# Reading a nanobody interface on a PqqD family protein

The binder covers a surface made of an exposed strand edge, the helices beside it and nearby loops, where hydrophobic side chains mix with charged ones. The target is a PqqD family protein from Bacillota, possibly a single domain of it, and the binder is a nanobody (VHH).

Target sequence: MKLKNEFITYNTDDRQIMVATDTKLFSGLVKSNETAAFIIDCLKEETDEDSIIEKMLQEYDAPREVIAKDVHLVIEKLKGINAIDA

Starting nanobody: QVQLQESGGGLVQPGGSLRLSCAASGSGSISGTMGWYRQPPGKQREWVATIYGRFLEMYADSVKGRFAISRDNAKNTVYLQMNDLKPEDTAVYYCNAEEDGEDSWGQGTQVTVSS

Structure prediction before any mutation:
Amino acid sequence: MKLKNEFITYNTDDRQIMVATDTKLFSGLVKSNETAAFIIDCLKEETDEDSIIEKMLQEYDAPREVIAKDVHLVIEKLKGINAIDA
Amino acid sequence: QVQLQESGGGLVQPGGSLRLSCAASGSGSISGTMGWYRQPPGKQREWVATIYGRFLEMYADSVKGRFAISRDNAKNTVYLQMNDLKPEDTAVYYCNAEEDGEDSWGQGTQVTVSS
């Protein structure tokens, strides 16, 4: 899976902002915290949930079960706005 | 099912601000997906903003940069801060909660932006 090329991100001091260049895909704005931004950045290259979870385990001191739930939630919401190429 | 009660609507001048609140009660928490929708006079209900846990906030283009959604888990409440209000923002605003594929809706609160 990979973030669609039409979705572009911009980092501010404390948030990541994402918009779609094709408003037919998504007509809005996404604000992400640090955790969601990390997951979204992983999706800029072809990947899967397990690979993202492993990368997060290297960067965060949290139980695998918590990380896996967070990764799944973010990916499902991105799919809901048509941001993911399966 | 969670029960939702909106408050904070009213009459405001263009350029003004309002803060809407959505208090949740019943058998659930607001840890999942919460959002705001609005129905302008004579139009269909439209999406305004959504908050997903602590991770993501999403905004419709019509309100981006002016509205902010937030949550207070200790009070089981979701807020919509509305700044730089315009006549086009006049609508009944509805709070929504989604849990396990089921939607809960509040009764709505009227926001009127008029000089």
């Amino acid at each position: 899976m990979k973030l669609k090329n039409e979705f572009i991100t911009y980092n501010t001091d404390d948030r990541q902002i994402m918009v779609a260049t094709d408003t037919k895909l998504f007509s809005g704005l996404v604000k992400s915290n640090e955790t969601a931004a990390f997951i979204i950045d992983c999706l800029k290259e072809e990947t899967d949930e397990d690979s993202i979870i492993e990368k997060m385990l290297q960067e965060y001191d949290a139980p695998r079960e918590v990380i896996a739930k967070d990764v799944h939630l973010v990916i499902e919401k991105l799919k809901g706005i048509n941001a993911i190429d399966a | 099912q969670v029960q939702l009660q909106e408050s904070g609507g009213g009459l405001v001048q263009p350029g003004g601000s309002l803060r809407l609140s959505c208090a949740a009660s019943g058998s659930g928490s607001i840890s999942g997906t919460m959002g705001w929708y609005r129905q302008p006079p004579g139009k269909q209900r439209e999406w305004v903003a959504t908050i997903y846990g602590r991770f993501l906030e999403m905004y419709a283009d019509s309100v981006k940069g002016r509205f902010a959604i937030s949550r207070d888990n200790a009070k089981n409440t979701v807020y919509l801060q509305m700044n730089d209000l315009k006549p086009e923002d006049t609508a009944v605003y509805y709070c929504n909660a989604e849990e396990d594929g089921e939607d809960s809706w509040g009764q709505g609160t009227q926001v009127t932006v008029s000089s």

All structures and binding changes here are computed predictions, with no measurement to confirm them. Numbering runs sequentially along each chain and follows no antibody scheme.

Initially, the nanobody's CDR2 lies along target residues L29 to N33 and reaches the helical residues D70, V74, K77 and I81. CDR1 and the framework add contacts. Each variant changes the binder and is compared with the running best, at first the starting design. Changes carry forward only where stated.

## 1. What does E57G+Y59F do in CDR2?

Result: Predicted affinity decreases sharply. Binder E57 normally forms a salt bridge with target R15, while Y59 rests against target K31, and both hydrogen-bond to the strand's backbone. Glycine removes the charge and adds flexibility, and phenylalanine lacks tyrosine's hydroxyl. The variant cannot be placed reliably, so neither loss can be singled out.

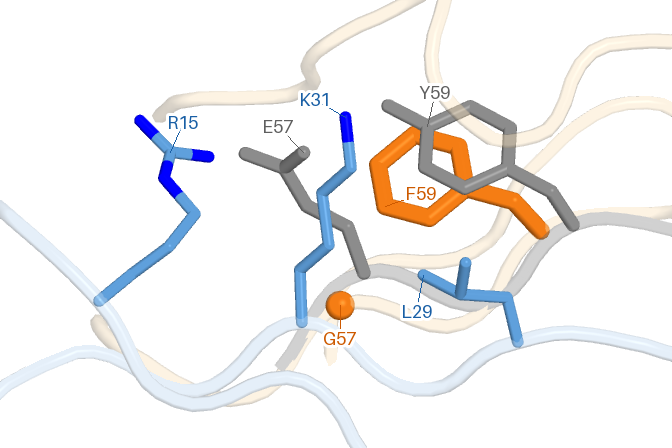
E57G+Y59F near target R15, L29 and K31, with old side chains gray, new ones orange and target residues blue. Each close-up shows one of several predicted models, with close polar atoms joined by dashes; the text counts only contacts that most of the models share.

## 2. How does Y52F+L56E fare in CDR2?

Result: Predicted binding is greatly reduced. Binder F52 keeps tyrosine's contact with target K77. E56 still touches target S32 and A36, adding contact with V30 and a hydrogen bond to S32. Placing a charge in this partly hydrophobic spot may be costly, though the pair does not isolate that effect.

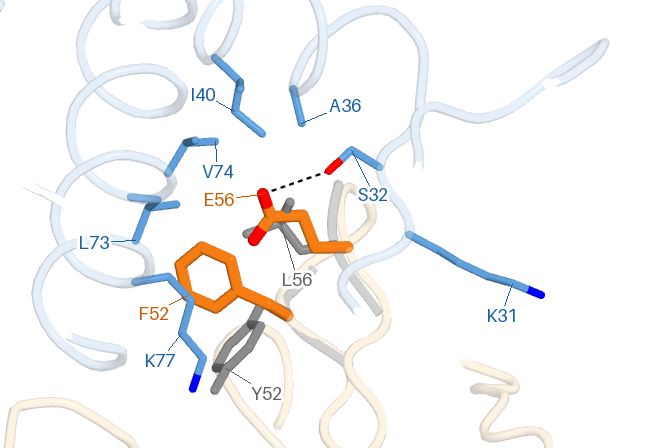
L56E+Y52F among target S32, A36, V74 and K77.

## 3. What follows from R54S+Y59G?

Result: There is a large decrease in predicted affinity. These CDR2 changes remove the arginine that pairs with target D70 and the ring that lies against target K31. No dependable bound structure emerges, and either change could be responsible.

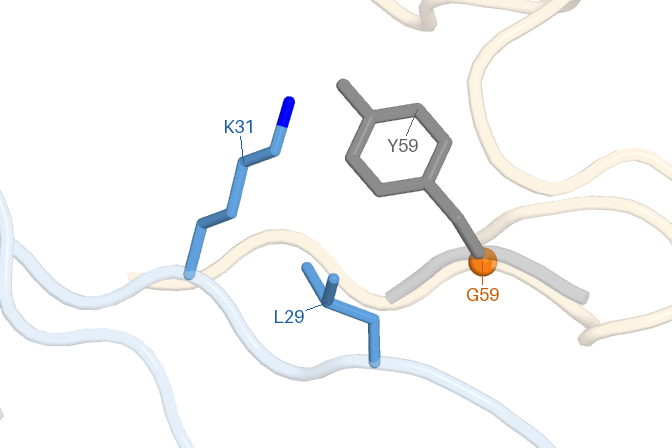
Y59G beside target L29 and K31.

## 4. What does E57S do alone?

Result: Predicted binding is strongly reduced. Binder S57 keeps the backbone hydrogen bond to target K31, but the short, neutral side chain loses the salt bridge to target R15. Strand pairing alone appears insufficient here, and a side chain that reaches R15 probably matters.

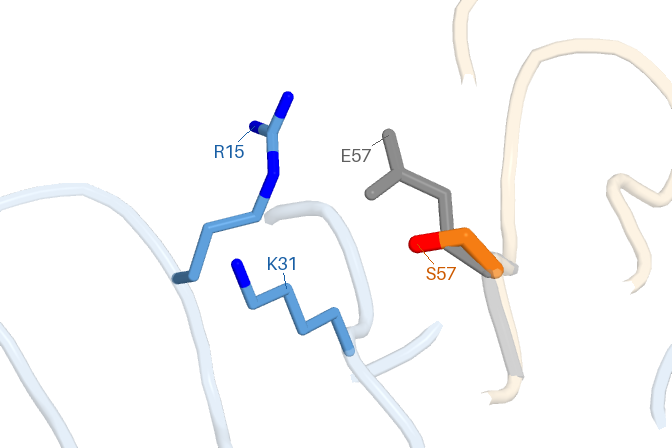
E57S with target R15 and K31.

## 5. What happens with T33Q+L56Y?

Result: Predicted affinity decreases steeply. In CDR1, binder Q33 preserves threonine's hydrogen bond to target K77 and also rests against it. In CDR2, Y56 keeps contact with target S32 but trades A36 for K77. The ring may fit leucine's space poorly, although the glutamine could also contribute.

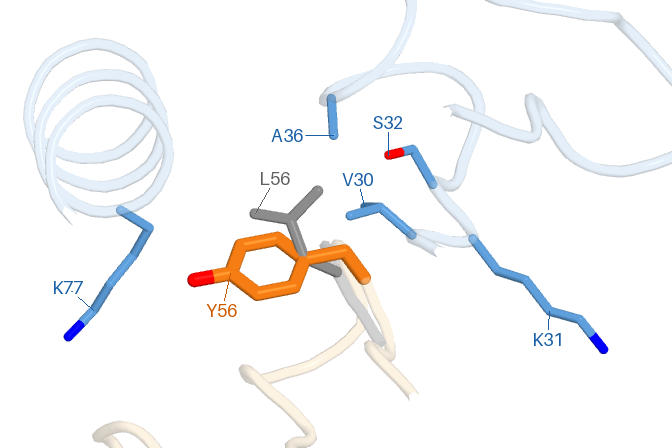
L56Y near target S32, A36 and K77.

## 6. How does Y59N affect binding?

Result: Predicted binding is reduced by a wide margin. Binder N59 retains the backbone hydrogen bond to target L29 but loses contact with target K31. A new backbone bond between binder D61 and target S27 does not compensate. Tyrosine's broad ring likely covers the lysine's hydrocarbon stem in a way asparagine cannot.

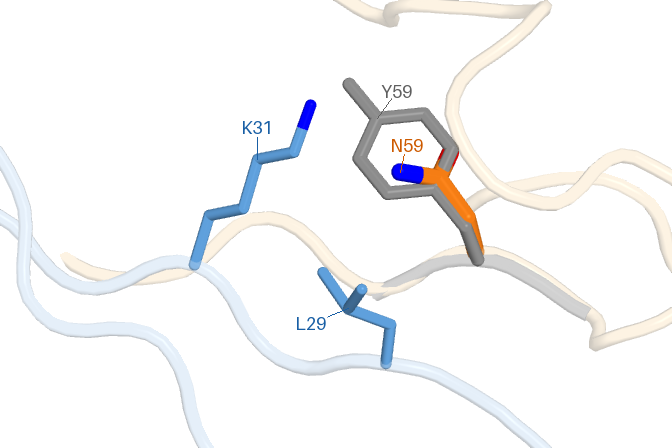
Y59N alongside target L29 and K31.

## 7. What comes of F55L+E57P in CDR2?

Result: Predicted affinity decreases heavily. Binder F55 normally nestles against target T35, D70 and V74, and leucine offers a smaller hydrophobic group. Proline at 57 removes both the charge facing target R15 and the backbone NH available for strand pairing. That could disrupt the interface, but the variant's placement is too uncertain to tell.

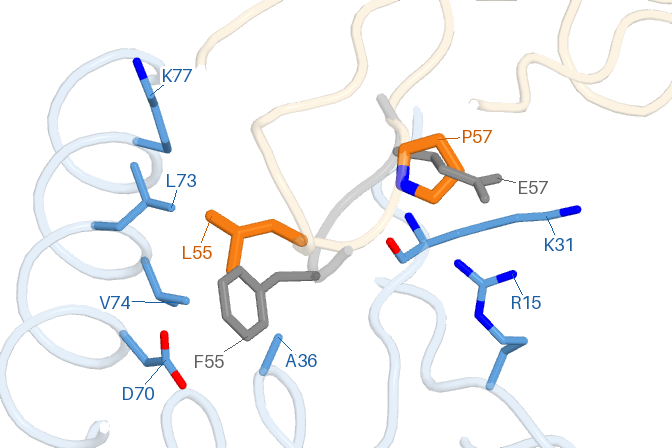
F55L+E57P overlaid on the earlier design's pose, near target R15, K31, D70 and V74.

## 8. What is the effect of L56Q?

Result: Predicted binding is reduced. Binder Q56 keeps leucine's contacts with target S32 and A36 and hydrogen-bonds to S32. Binder T33 and D61 also gain contacts, with target K77 and S27 respectively. These additions may not repay the cost of taking a polar amide out of water.

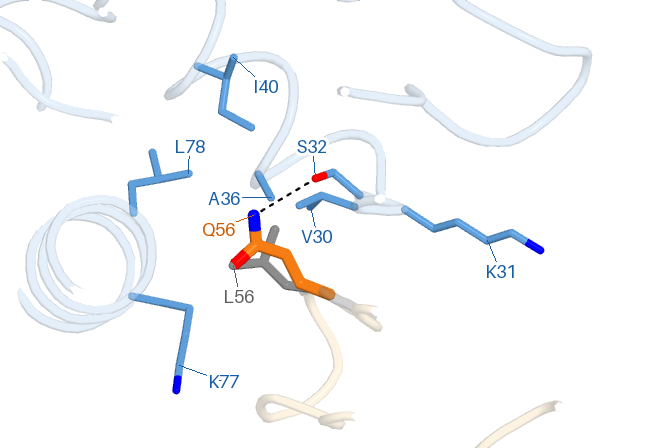
L56Q among target V30, S32, A36 and I40.

## 9. Where does F55Q lead?

Result: Predicted affinity stays about the same. Binder Q55 keeps the backbone bond to target N33 and contact with D70, but gives up T35 and V74. Binder L56 now reaches target V74, while R54 loses its salt bridge to target D70. Neither the ring nor that bridge seems indispensable.

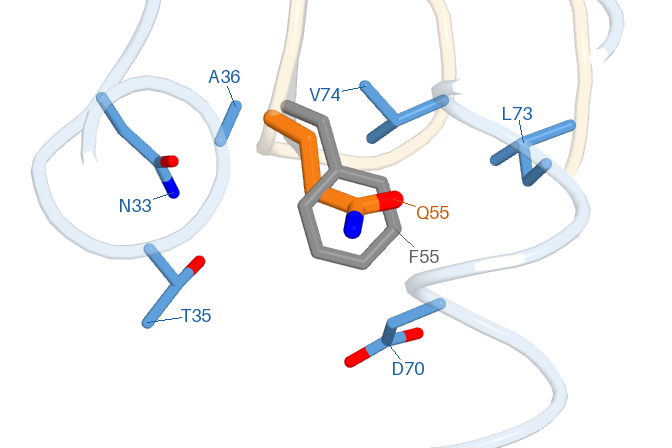
F55Q with target N33, T35, D70 and V74.

## 10. How does F55N+L56F+Y59F+E98L compare?

Result: Predicted binding is severely reduced. In CDR2, the changes shorten the side chain facing target V74, enlarge the one facing A36 and remove a hydroxyl near K31. In CDR3, leucine replaces a glutamate that only grazes target K77. Without a trustworthy bound structure, the cause remains open.

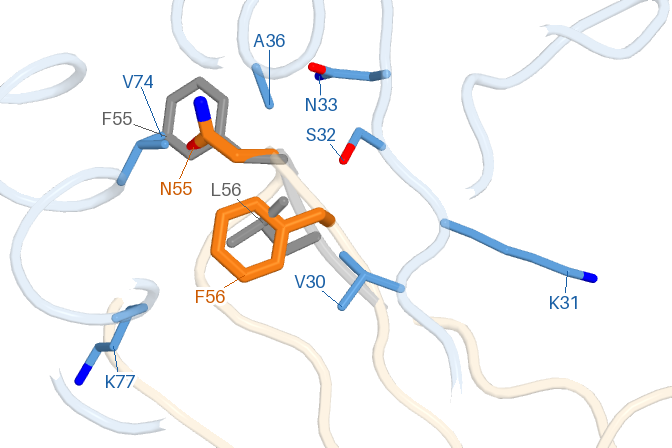
F55N+L56F near target S32, N33, A36 and V74.

## 11. What does L56E do by itself?

Result: A large decrease in affinity is predicted. Binder E56 retains contact with target S32 and A36 and hydrogen-bonds to S32. Binder T33 gains contact with target K77, while F55 loses target V74. Glutamate fares worse than the similarly shaped glutamine, suggesting that burying a charge adds to the penalty. This change could account for variant 2.

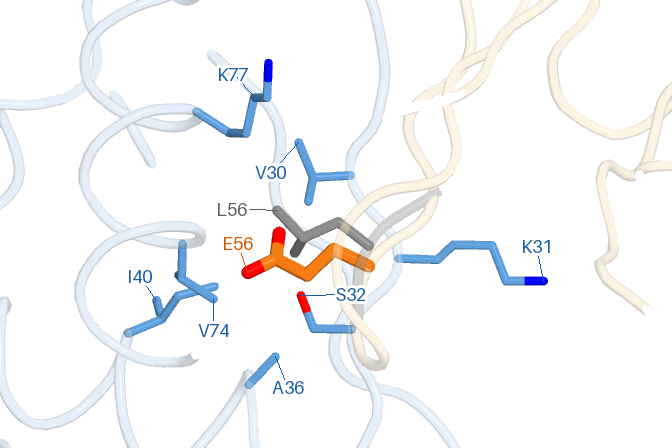
L56E beside target V30, S32, A36 and V74.

## 12. What does Y52E+R54F+F55Q+E57F do to CDR2?

Result: Predicted binding is essentially unchanged. Binder E52 only brushes target L73 and K77, and F54 keeps the backbone-mediated bond to target N33 without the D70 salt bridge. Q55 touches target N33, D70 and V74. F57 preserves strand pairing and lies against target R15 and K31, so a ring may substitute for the salt bridge where serine cannot. Gains and losses could also be cancelling.

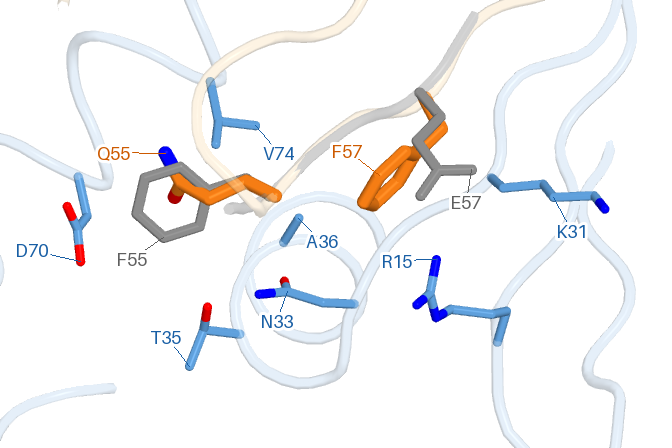
F55Q+E57F near target R15, K31, N33 and D70.

## 13. What happens with Y52L+R54D?

Result: Predicted affinity increases greatly, and both CDR2 changes enter the running best. Where tyrosine touched target K77, binder L52 also reaches L73 and V74, plausibly fitting the helix's hydrophobic face better. D54 keeps the bond to target N33 but loses the D70 salt bridge. Binder T33 swaps its hydrogen bond to target K77 for a close contact, and L56 leaves target S32. The gain belongs to the pair.

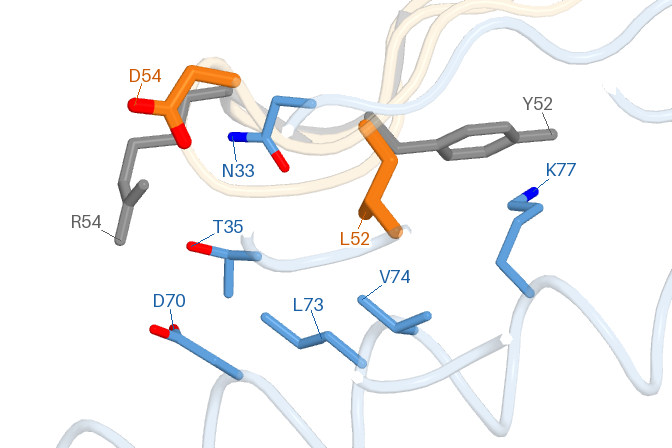
Y52L+R54D with target N33, D70, L73, V74 and K77.

## 14. How does D54S compare?

Result: Predicted binding is about unchanged, so D54 stays. Binder S54 makes the same backbone-mediated bond to target N33, though binder E98 loses a salt bridge to target K77. The preceding gain apparently does not require a negative charge at 54.

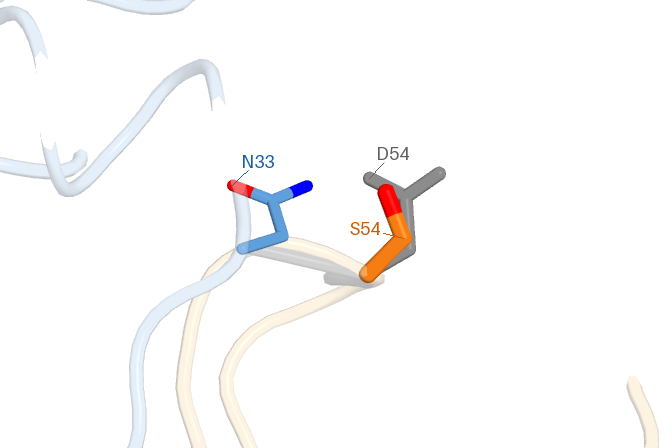
D54S next to target N33.

## 15. What follows from L56R?

Result: Predicted affinity decreases drastically. In the running best, binder L56 sits against target V30, whereas the arginine variant has no reliable placement. A long, charged side chain probably suits this hydrophobic spot poorly, in keeping with the other replacements at 56.

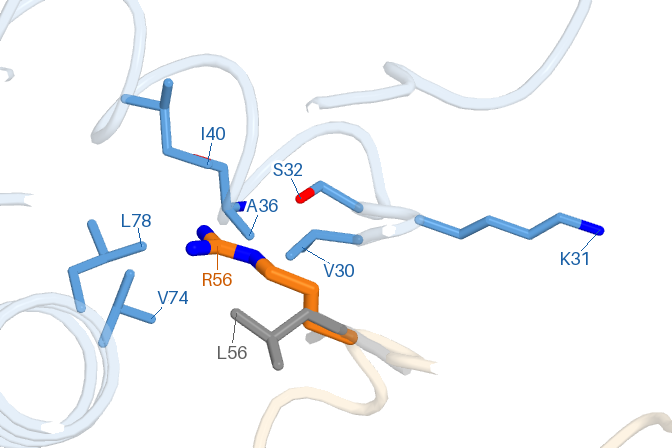
L56R overlaid on the earlier design's pose, near target V30, A36, I40 and V74.

## 16. What does F55L do on its own?

Result: Predicted binding is improved, and the change joins the running best. Binder L55 keeps the backbone bond to target N33 and contacts with T35, D70 and V74, and adds A36. Binder L56 regains target S32, while L52 loses target K77. The branched side chain may settle between the helices better than a ring. This points toward proline as the problem in variant 7, although the surrounding sequence differs.

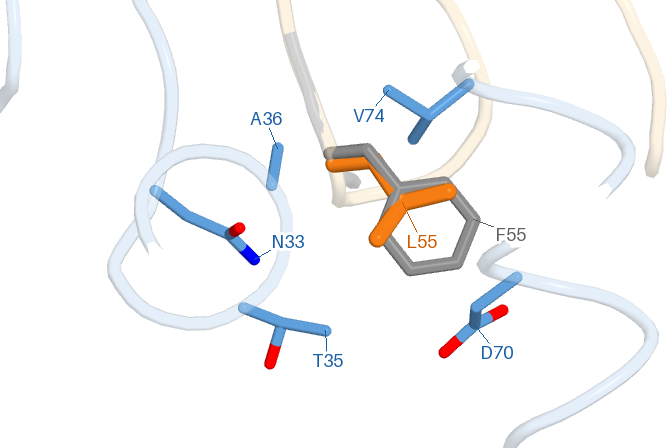
F55L among target N33, T35, A36, D70 and V74.

## 17. What comes of S31I+G32K+T33D+M58L?

Result: Predicted affinity increases, and all these changes carry forward. In CDR1, binder D33 forms a salt bridge with target K77, which threonine merely rested against. Binder I31 has no lasting contact, where serine grazed target K69, and binder K32 just skims target L73. In CDR2, L58 keeps methionine's contacts with target V30, K77 and I81. Binder L52 regains target K77, and L56 trades target V30 for A36 and K77. The salt bridge is a plausible contributor, but no variant isolates it.

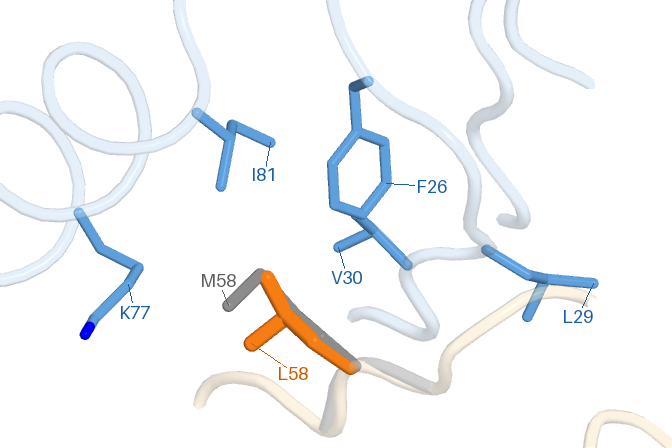
M58L near target V30, K77 and I81.

## What does this target want from a binder?

The overall best is variant 17, which carries S31I+G32K+T33D+Y52L+R54D+F55L+M58L and has far higher predicted affinity than the starting design.

Final nanobody: QVQLQESGGGLVQPGGSLRLSCAASGSGSIIKDMGWYRQPPGKQREWVATILGDLLELYADSVKGRFAISRDNAKNTVYLQMNDLKPEDTAVYYCNAEEDGEDSWGQGTQVTVSS

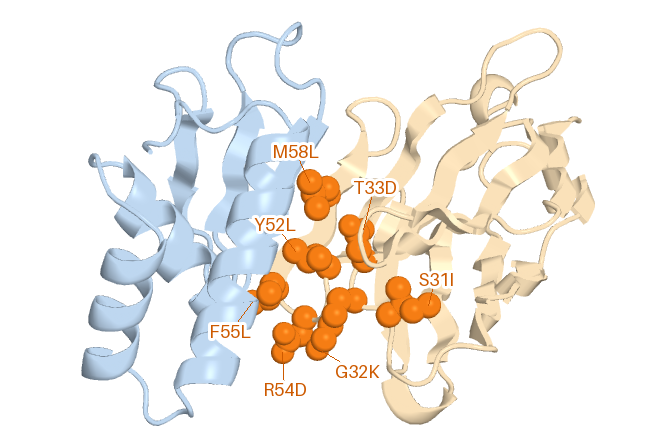
The whole final complex, with the target pale blue, the binder pale orange and side chains that differ from the start as orange spheres.

The predictions favor a CDR2 whose backbone pairs with target L29, K31 and N33 through binder positions 59, 57 and 55. Along that strand, they favor tyrosine at 59 against target K31 and glutamate at 57 facing target R15. Phenylalanine at 57 is tolerated in one combination.

Toward the helices, they favor aliphatic side chains, with leucine at binder positions 52, 55, 56 and 58 covering target V30, A36, L73, V74 and I81. Aspartate at binder 33 complements target K77. The support for 33, 52 and 58 comes only from combined changes. Binder position 54 accepts aspartate or serine and needs no salt bridge to target D70. Framework residues W47, D61 and K64 contact target F26 to L29 but are never varied.

The predictions argue against polar or charged side chains at 56, and against small polar ones at 57 or 59. Rings at 56, glycine at 57 or 59, proline at 57 and phenylalanine at 59 also look risky, though each appears only alongside other changes.